User: The target is a JAB domain-containing protein from Gammaproteobacteria, possibly just one domain of it. Where does my 76-residue minibinder sit?

Target: MSVKFNVCENSCDYTLTGSVNELEIIEFANILSKKKLQKGQFITSSCDIKMHLQCLLSDLDYEIFGVVFLTNQNQIIESKQLFRGTINAASVYPREVVKEALFLGANSVIFYHNHPSGMTQPSAADKAITNKLVSALKLVDIDVLDHIVVGFEGCFSFSENGIL

Starting binder: SKLLKRVEVLISLIYEVIAEFPEEERKIYSKEIEEFVEDFYRNNSLEDPKKLRKFMRALIEIINILEEKLEEARNQ

A model of the two together, with the target as the first chain:
């Protein structure tokens, strides 16, 4: 918890002990976003996660591909960043995703990755690897709920745009 | 069963990794995995979920070991 931000008892509201600068606000937002992606948190919609992923990933100068692993009640088991670098069929391995999902006992997953360019529109390669992963996870009855592409000023949800 | 289906997928993934090795190593690892899987089926009930989950963890560990060996071979 930041020294300057105090949580109000039994609420999500915070009070300030003094003035805060822009960096302190951004750092606190990152702390809250990491907390919202921790084990045990519930995800009820893609909107729940997009803001937190944008906060955590939008400033990276490299691509990462991550997976949020969920129980059958949409409770977070774990969020793992599994691959780094250009995201395509040669750099994202369905075997690794299936292995991790089975190890963690996941019932469903949400994929995410960022575009250092800031553009949120998925590429043809993004769509192809998503379809491949969906097919692989279907073999073990694990649902892919969404794929979130993170840019500078927003996110693209495959599910919200009807392509998942 | 659902667990047995997952065991079968994990075994399939092991053979996928083995297929990336040179032929001599493929023959060795394939034989070792076949014997390991046969030993499990011979000595354990396929209806016991606890034993199936332990077996699944062992199969995952084997995938990790083989992938590490494959990466080491490619870096030499």
């Amino acid at each position: 918890m930041s020294v300057k931000f105090n949580v109000c008892e039994n609420s999500c509201d915070y009070t300030l002990t003094g003035s805060v600068n822009e960096l302190e606000i951004i750092e606190f937002a990152n702390i809250l976003s990491k907390k919202k992606l921790q084990k045990g948190q519930f995800i009820t919609s893609s909107c729940d996660i997009k803001m937190h992923l944008q906060c955590l990933l939008s400033d990276l100068d490299y691509e990462i591909f991550g997976v949020v692993f969920l129980t059958n009640q949409n409770q977070i088991i774990e969020s793992k960043q599994l691959f780094r670098g250009t995201i395509n069929a040669a750099s994202v391995y369905p075997r690794e995703v299936v292995k991790e999902a089975l190890f963690l006992g996941a019932n469903s997953v949400i994929f995410y990755h960022n575009h250092p360019s800031g553009m949120t529109q998925p590429s043809a390669a993004d769509k192809a690897i998503t379809n491949k992963l969906v097919s692989a996870l279907k073999l073990v009855d694990i649902d892919v709920l969404d794929h979130i592409v993170v840019g500078f000023e927003g996110c693209f949800s495959f599910s919200e745009n009807g392509i998942l | 069963s659902k667990l047995l289906k997952r065991v079968e997928v994990l075994i399939s993934l092991i053979y996928e990794v083995i297929a990336e090795f040179p032929e001599e190593e493929r023959k060795i690892y394939s034989k070792e995995i076949e014997e390991f899987v046969e030993d499990f089926y011979r000595n354990n009930s396929l209806e016991d979920p606890k034993k199936l989950r332990k077996f699944m963890r062992a199969l995952i560990e084997i995938i990790n070991i083989l992938e590490e060996k494959l990466e080491e071979a490619r870096n030499q």

Expert: Its first and third helices cover a mostly helical target patch: hydrophobic Val98, Leu102, Phe103 and Val140, with charged Arg95, Glu96, Lys99 and Asp141. Residues numbered above 76 here are the target's, and the rest are the binder's. All structures and effects on binding are computed, not measured.

User: What does phenylalanine in place of Ile60 do?

Expert: Ile60, on helix 3, rests against the target's Lys99 and Phe103. The mutation is expected to reduce affinity. No reliable pose emerges, but the ring may be too bulky here.

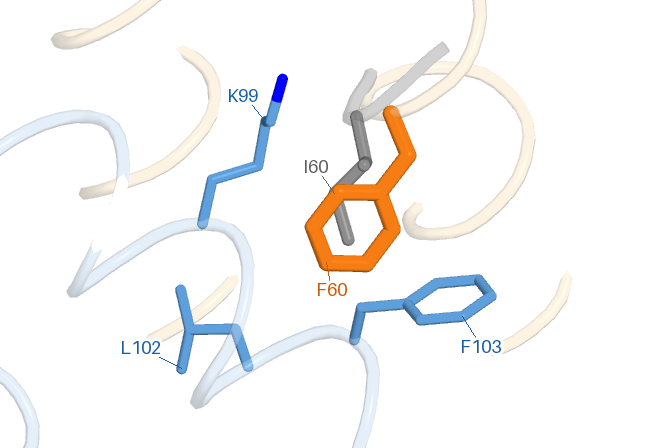
Phenylalanine in place of Ile60, with the old side chain gray, the new orange, and target Lys99, Leu102 and Phe103 blue. These views use one predicted model apiece and draw its polar contacts as dashes; only those that persist from model to model count as bonds in the text.

User: What about arginine in place of Lys2, tyrosine in place of Leu13, isoleucine in place of Val17 and phenylalanine in place of Ile63?

Expert: On helix 1, Lys2 has no lasting contact, Leu13 touches target Arg95 and Val98, and Val17 touches Arg95. On helix 3, Ile63 meets Lys99. This variant is expected to enhance affinity greatly and becomes the best design so far.

Tyr13 and Ile17 keep the same partners, Phe63 reaches both Arg95 and Lys99, and Arg2 grazes Asn107 and Asp141, while Glu67 loses its salt bridge to Lys99. The rings may cover the long stems of the target's basic side chains better, though no mutation can be credited alone.

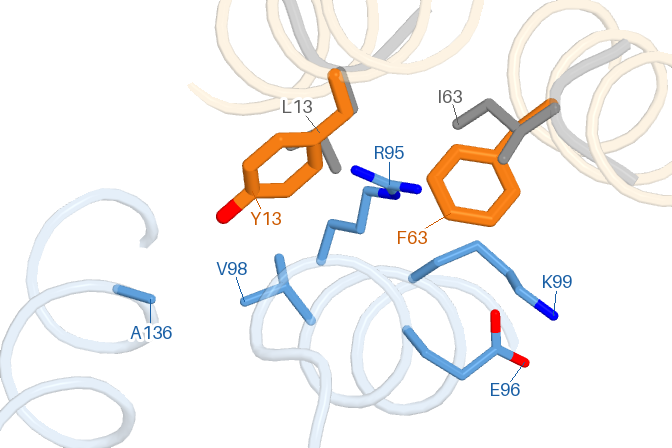
Tyrosine in place of Leu13 and phenylalanine in place of Ile63, near target Arg95, Val98 and Lys99.

User: And aspartate in place of Lys5, lysine in place of Glu16, glutamate in place of Ile17 and aspartate in place of Glu67?

Expert: Lys5 and Glu16 form salt bridges with target Asp141 and Arg95 respectively, Ile17 leans on Arg95, and Glu67 lies near like-charged Glu96. These mutations are expected to reduce affinity sharply. The pose is uncertain, but the two charge reversals could turn attraction into repulsion.

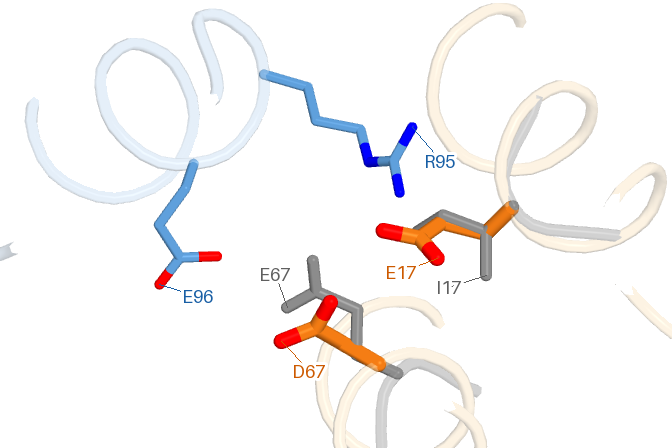
Aspartate in place of Glu67 and glutamate in place of Ile17, overlaid on the earlier pose near target Arg95 and Glu96.

User: Alanine in place of Arg6?

Expert: Arg6, on helix 1, lies against target Leu102 and Val140 and hydrogen-bonds to the Val140 backbone. Alanine is expected to reduce affinity greatly. No dependable complex is predicted, plausibly because a methyl group supplies neither that reach nor that bond.

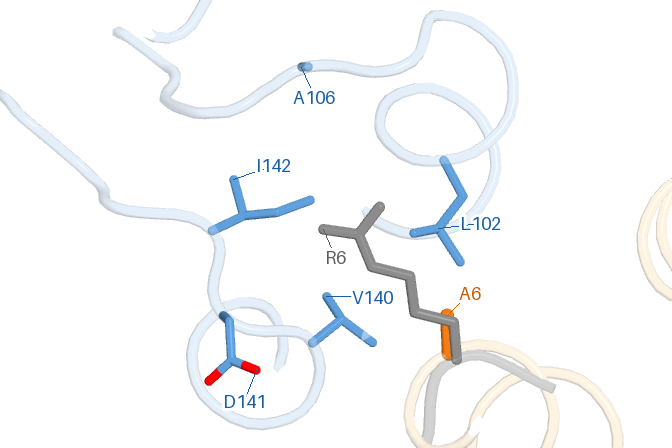
Alanine in place of Arg6, overlaid on the earlier pose near target Leu102 and Val140.

User: Glutamine in place of Lys5, isoleucine in place of Glu16 and serine in place of Glu67?

Expert: Lys5 and Glu16 pair with target Asp141 and Arg95, and Glu67 neighbors Glu96. Neutralizing all three is expected to reduce affinity substantially, with no clear pose. Losing two salt bridges may outweigh any relief from repulsion.

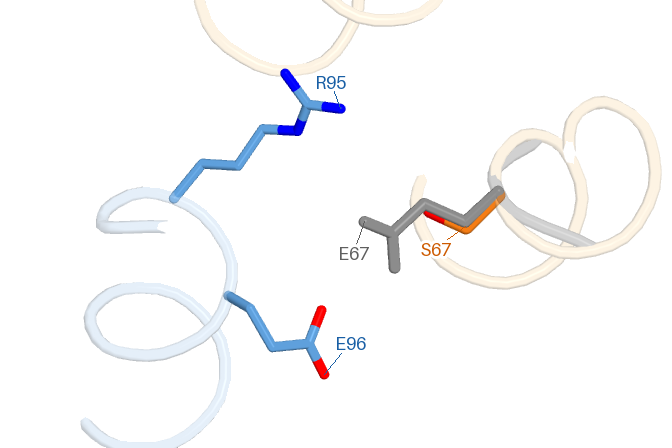
Serine in place of Glu67, overlaid on the earlier pose near target Arg95 and Glu96.

User: How about lysine in place of Arg6, phenylalanine in place of Ile17, valine in place of Ile60 and serine in place of Asn64?

Expert: Arg6 holds target Leu102 and Val140, Ile17 meets Arg95, Ile60 covers Lys99, Leu102 and Phe103, and Asn64 hydrogen-bonds to Lys99. The combination is expected to reduce affinity greatly. Its placement is unresolved, perhaps because both contacting helices are disturbed at once.

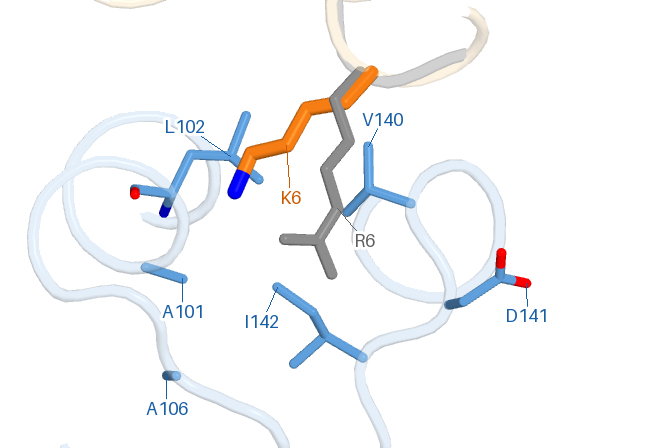
Lysine in place of Arg6, overlaid on the earlier pose near target Leu102 and Val140.

User: Tyrosine in place of Arg2, glutamine in place of Glu16, aspartate in place of Asn64 and methionine in place of Glu67?

Expert: Arg2 brushes target Asn107 and Asp141, Glu16 pairs with Arg95, Asn64 bonds to Lys99, and Glu67 sits near Glu96. This set is expected to reduce affinity. The binder docks differently: Asp64 forms salt bridges with Arg95 and Lys99, Gln16 loses steady contact, and Tyr2 and Met67 only skim Gly105 and Leu139. The new bridges apparently do not compensate for the rearrangement.

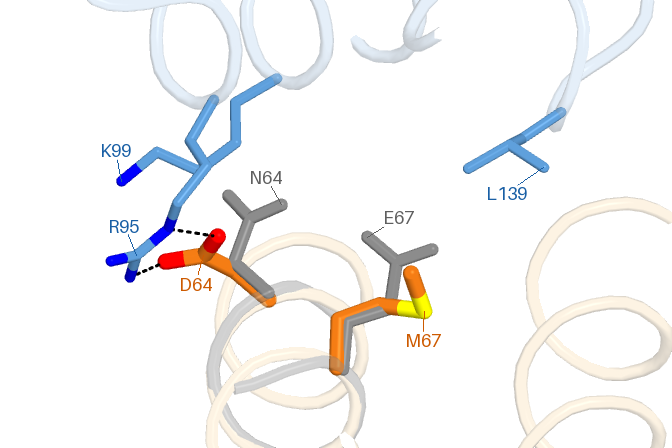
Aspartate in place of Asn64 and methionine in place of Glu67, with the old binder overlaid on the new pose, near target Arg95, Lys99 and Leu139.

User: Methionine in place of Arg6, phenylalanine in place of Leu10 and lysine in place of Phe63?

Expert: Arg6 and Leu10 share target Leu102, Arg6 also bonds to Val140, and Phe63 covers Arg95 and Lys99. Together these are expected to reduce affinity steeply. The pose is unreliable, but methionine cannot donate arginine's hydrogen bond, and the basic patch may repel lysine.

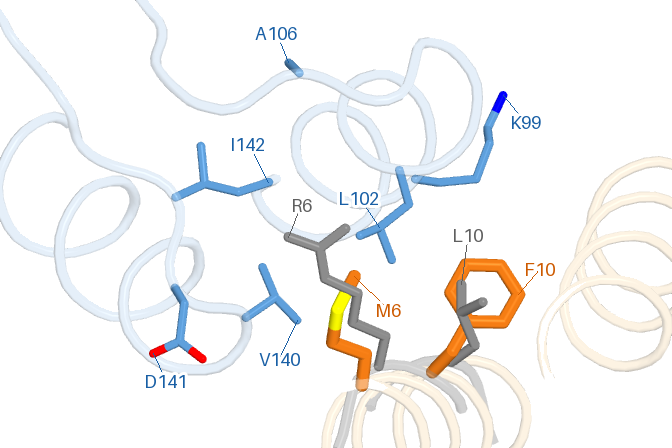
Methionine in place of Arg6 and phenylalanine in place of Leu10, overlaid on the earlier pose near target Leu102 and Val140.

User: Arginine in place of Lys5, methionine in place of Phe21, aspartate in place of Asn64 and lysine in place of Glu67?

Expert: Lys5 pairs with target Asp141, loop residue Phe21 has no steady partner, Asn64 bonds to Lys99, and Glu67 neighbors Glu96. The variant is expected to reduce affinity greatly and has no trustworthy pose. Lys67 could be repelled by Arg95 and Lys99, though its effect is not isolated.

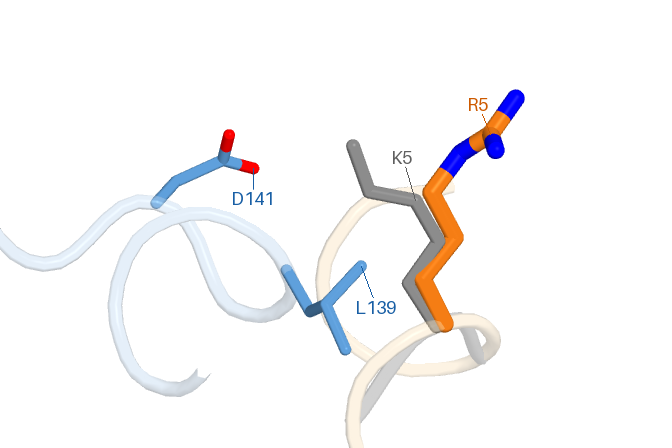
Arginine in place of Lys5, overlaid on the earlier pose near target Leu139 and Asp141.

User: And arginine in place of Lys5 alone?

Expert: Lys5 makes the salt bridge to target Asp141. This mutation is expected to enhance affinity and is carried forward. Arg5 merely grazes Leu139, so its own contacts do not explain the gain. The benefit may be indirect, since Arg2 now pairs with Asp141, and Glu67 with Arg95.

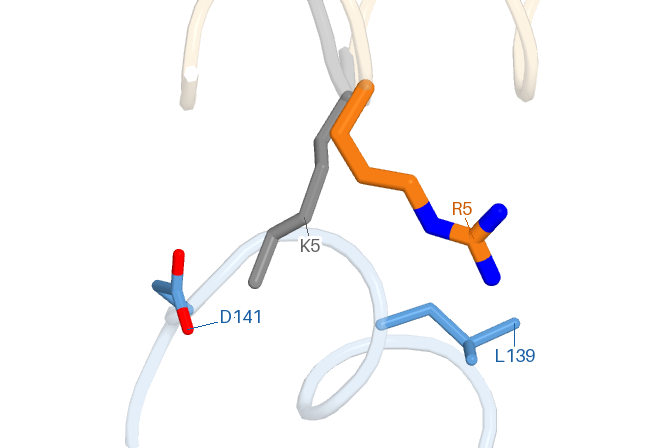
Arginine in place of Lys5, near target Leu139 and Asp141.

User: Valine in place of both Ile17 and Ile33, serine in place of Pro49 and glutamine in place of Met56?

Expert: Only Ile17 steadily touches the target, at Arg95. These changes are expected to reduce affinity markedly. Val17 retains that contact and Gln56 brushes Leu102, but Glu67 loses its bridge to Arg95. Smaller or more polar residues might loosen the binder's own packing.

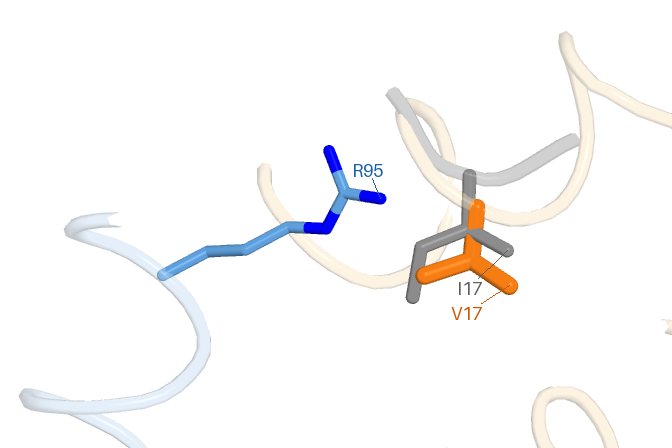
Valine in place of Ile17, near target Arg95.

User: Glutamine in place of Arg6?

Expert: Arg6 rests on target Leu102 and Val140, bonding to the latter's backbone. Glutamine is expected to reduce affinity greatly, although it keeps those contacts. Arg2 gains a backbone bond to Asp141 and Met56 meets Leu102, but Ile17 and Glu67 lose their interactions with Arg95. Arginine may help seat the whole binder.

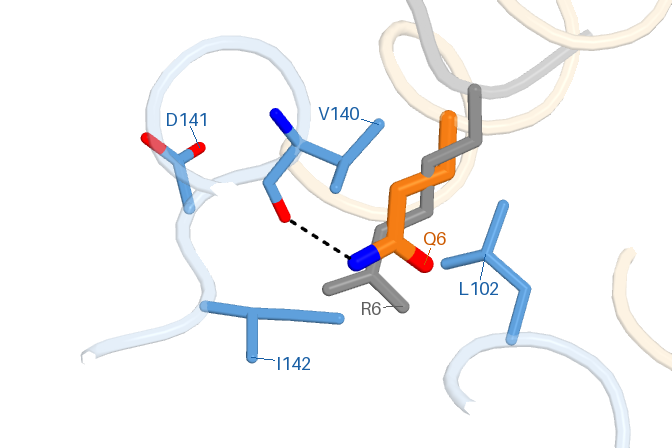
Glutamine in place of Arg6, near target Leu102 and Val140.

User: Phenylalanine in place of Leu10, threonine in place of Ile17 and tyrosine in place of Phe63?

Expert: Leu10 touches target Leu102, Ile17 touches Arg95, and Phe63 spans Arg95 and Lys99. This trio is expected to reduce affinity severely. No convincing pose appears; added bulk or polarity may spoil the fit.

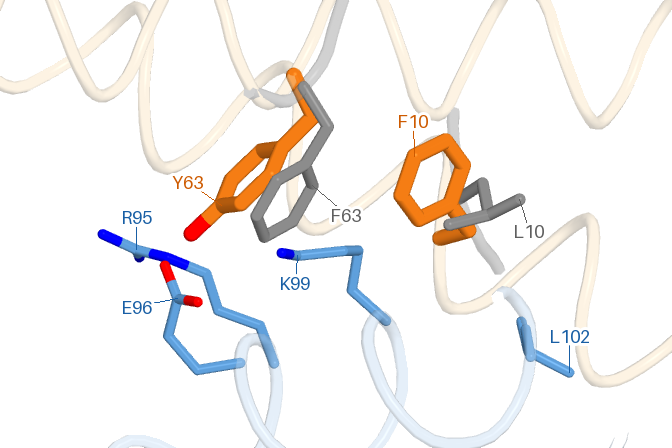
Tyrosine in place of Phe63 and phenylalanine in place of Leu10, overlaid on the earlier pose near target Arg95, Lys99 and Leu102.

User: Alanine in place of Val7, phenylalanine in place of Tyr15, leucine in place of Phe21 and tyrosine in place of Phe63?

Expert: Only Phe63 has lasting target contacts, with Arg95 and Lys99. The set is expected to reduce affinity greatly, again without a settled pose. Tyr63 is a shared suspect, though the other mutations could disturb the fold.

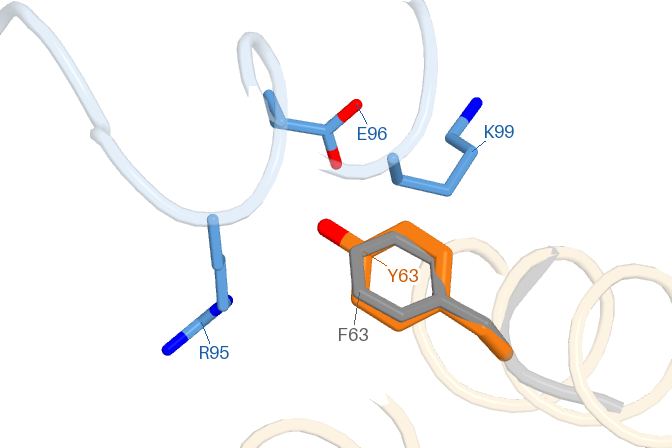
Tyrosine in place of Phe63, overlaid on the earlier pose near target Arg95, Glu96 and Lys99.

User: Lysine in place of Arg2, valine in place of Ile17 and aspartate in place of Asn64?

Expert: Arg2 pairs with target Asp141, Ile17 meets Arg95, and Asn64 bonds to Lys99. This variant is expected to reduce affinity strongly. Asp64 gains a salt bridge to Lys99, but Lys2 touches Asp141 without one, and Val17 offers Arg95 a smaller side chain. Either of those two could be costly.

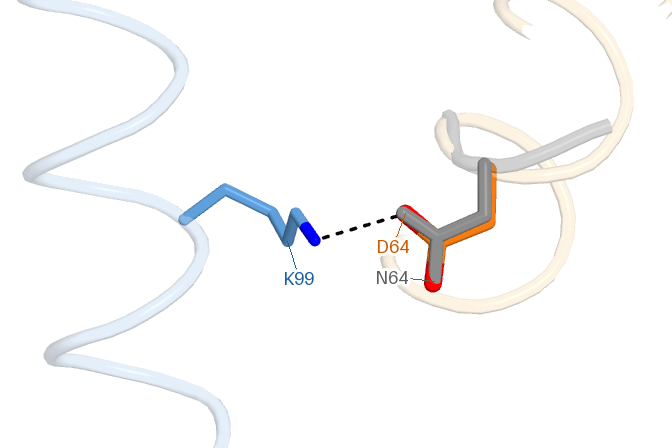
Aspartate in place of Asn64, near target Lys99.

User: Asparagine in place of Val7, arginine in place of Lys50 and aspartate in place of Asn64?

Expert: Val7 and Lys50 lack steady target contacts, while Asn64 rests on and bonds to Lys99. The combination is expected to enhance affinity, and all three mutations are kept. Asn7 and Arg50 stay off the interface, and Asp64 forms a salt bridge with Lys99. That pairing plausibly helps, but Asp64 also appears in three variants that fare worse and is never tested alone.

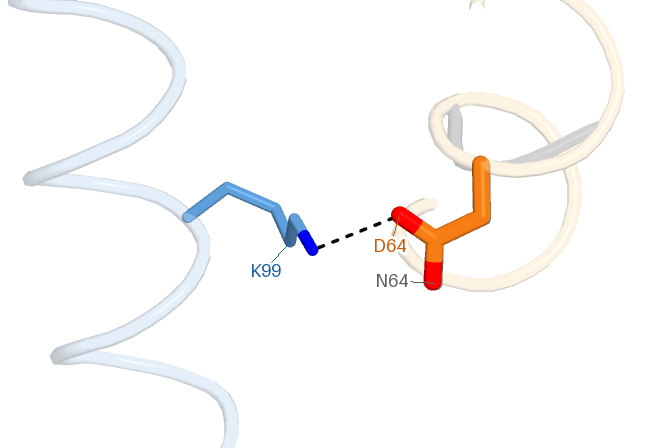
Aspartate in place of Asn64, beside target Lys99.

User: Which design is best overall?

Expert: That one, whose accumulated mutations are expected to enhance affinity greatly over the start.

Final binder: SRLLRRNEVLISYIYEIIAEFPEEERKIYSKEIEEFVEDFYRNNSLEDPRKLRKFMRALIEIFDILEEKLEEARNQ

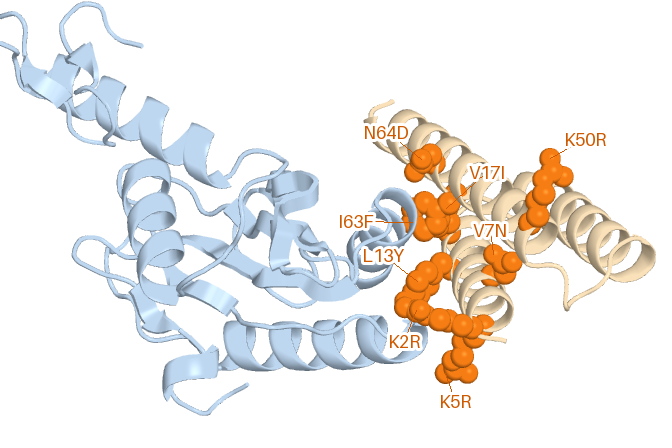
The final complex, with the target pale blue, the binder pale orange and side chains that differ from the start as orange spheres.

User: What does this target want from a binder?

Expert: The predictions favor arginine at binder position 6, against target Leu102 and Val140, and at positions 2 and 5, with Arg2 pairing with Asp141. They favor aliphatic Val9, Leu10 and Ile60 on the hydrophobic patch, and aromatic Tyr13 and Phe63 plus Ile17 around target Arg95. Acidic Glu16, Glu20 and Glu67 complement Arg95, as Asp64 does Lys99.

They argue against replacing Arg6 or putting phenylalanine at position 60. Less certainly, because these mutations come in groups, they disfavor losing Glu16's charge, replacing Ile17, phenylalanine at 10, tyrosine at 63, and lysine facing the target's basic pair.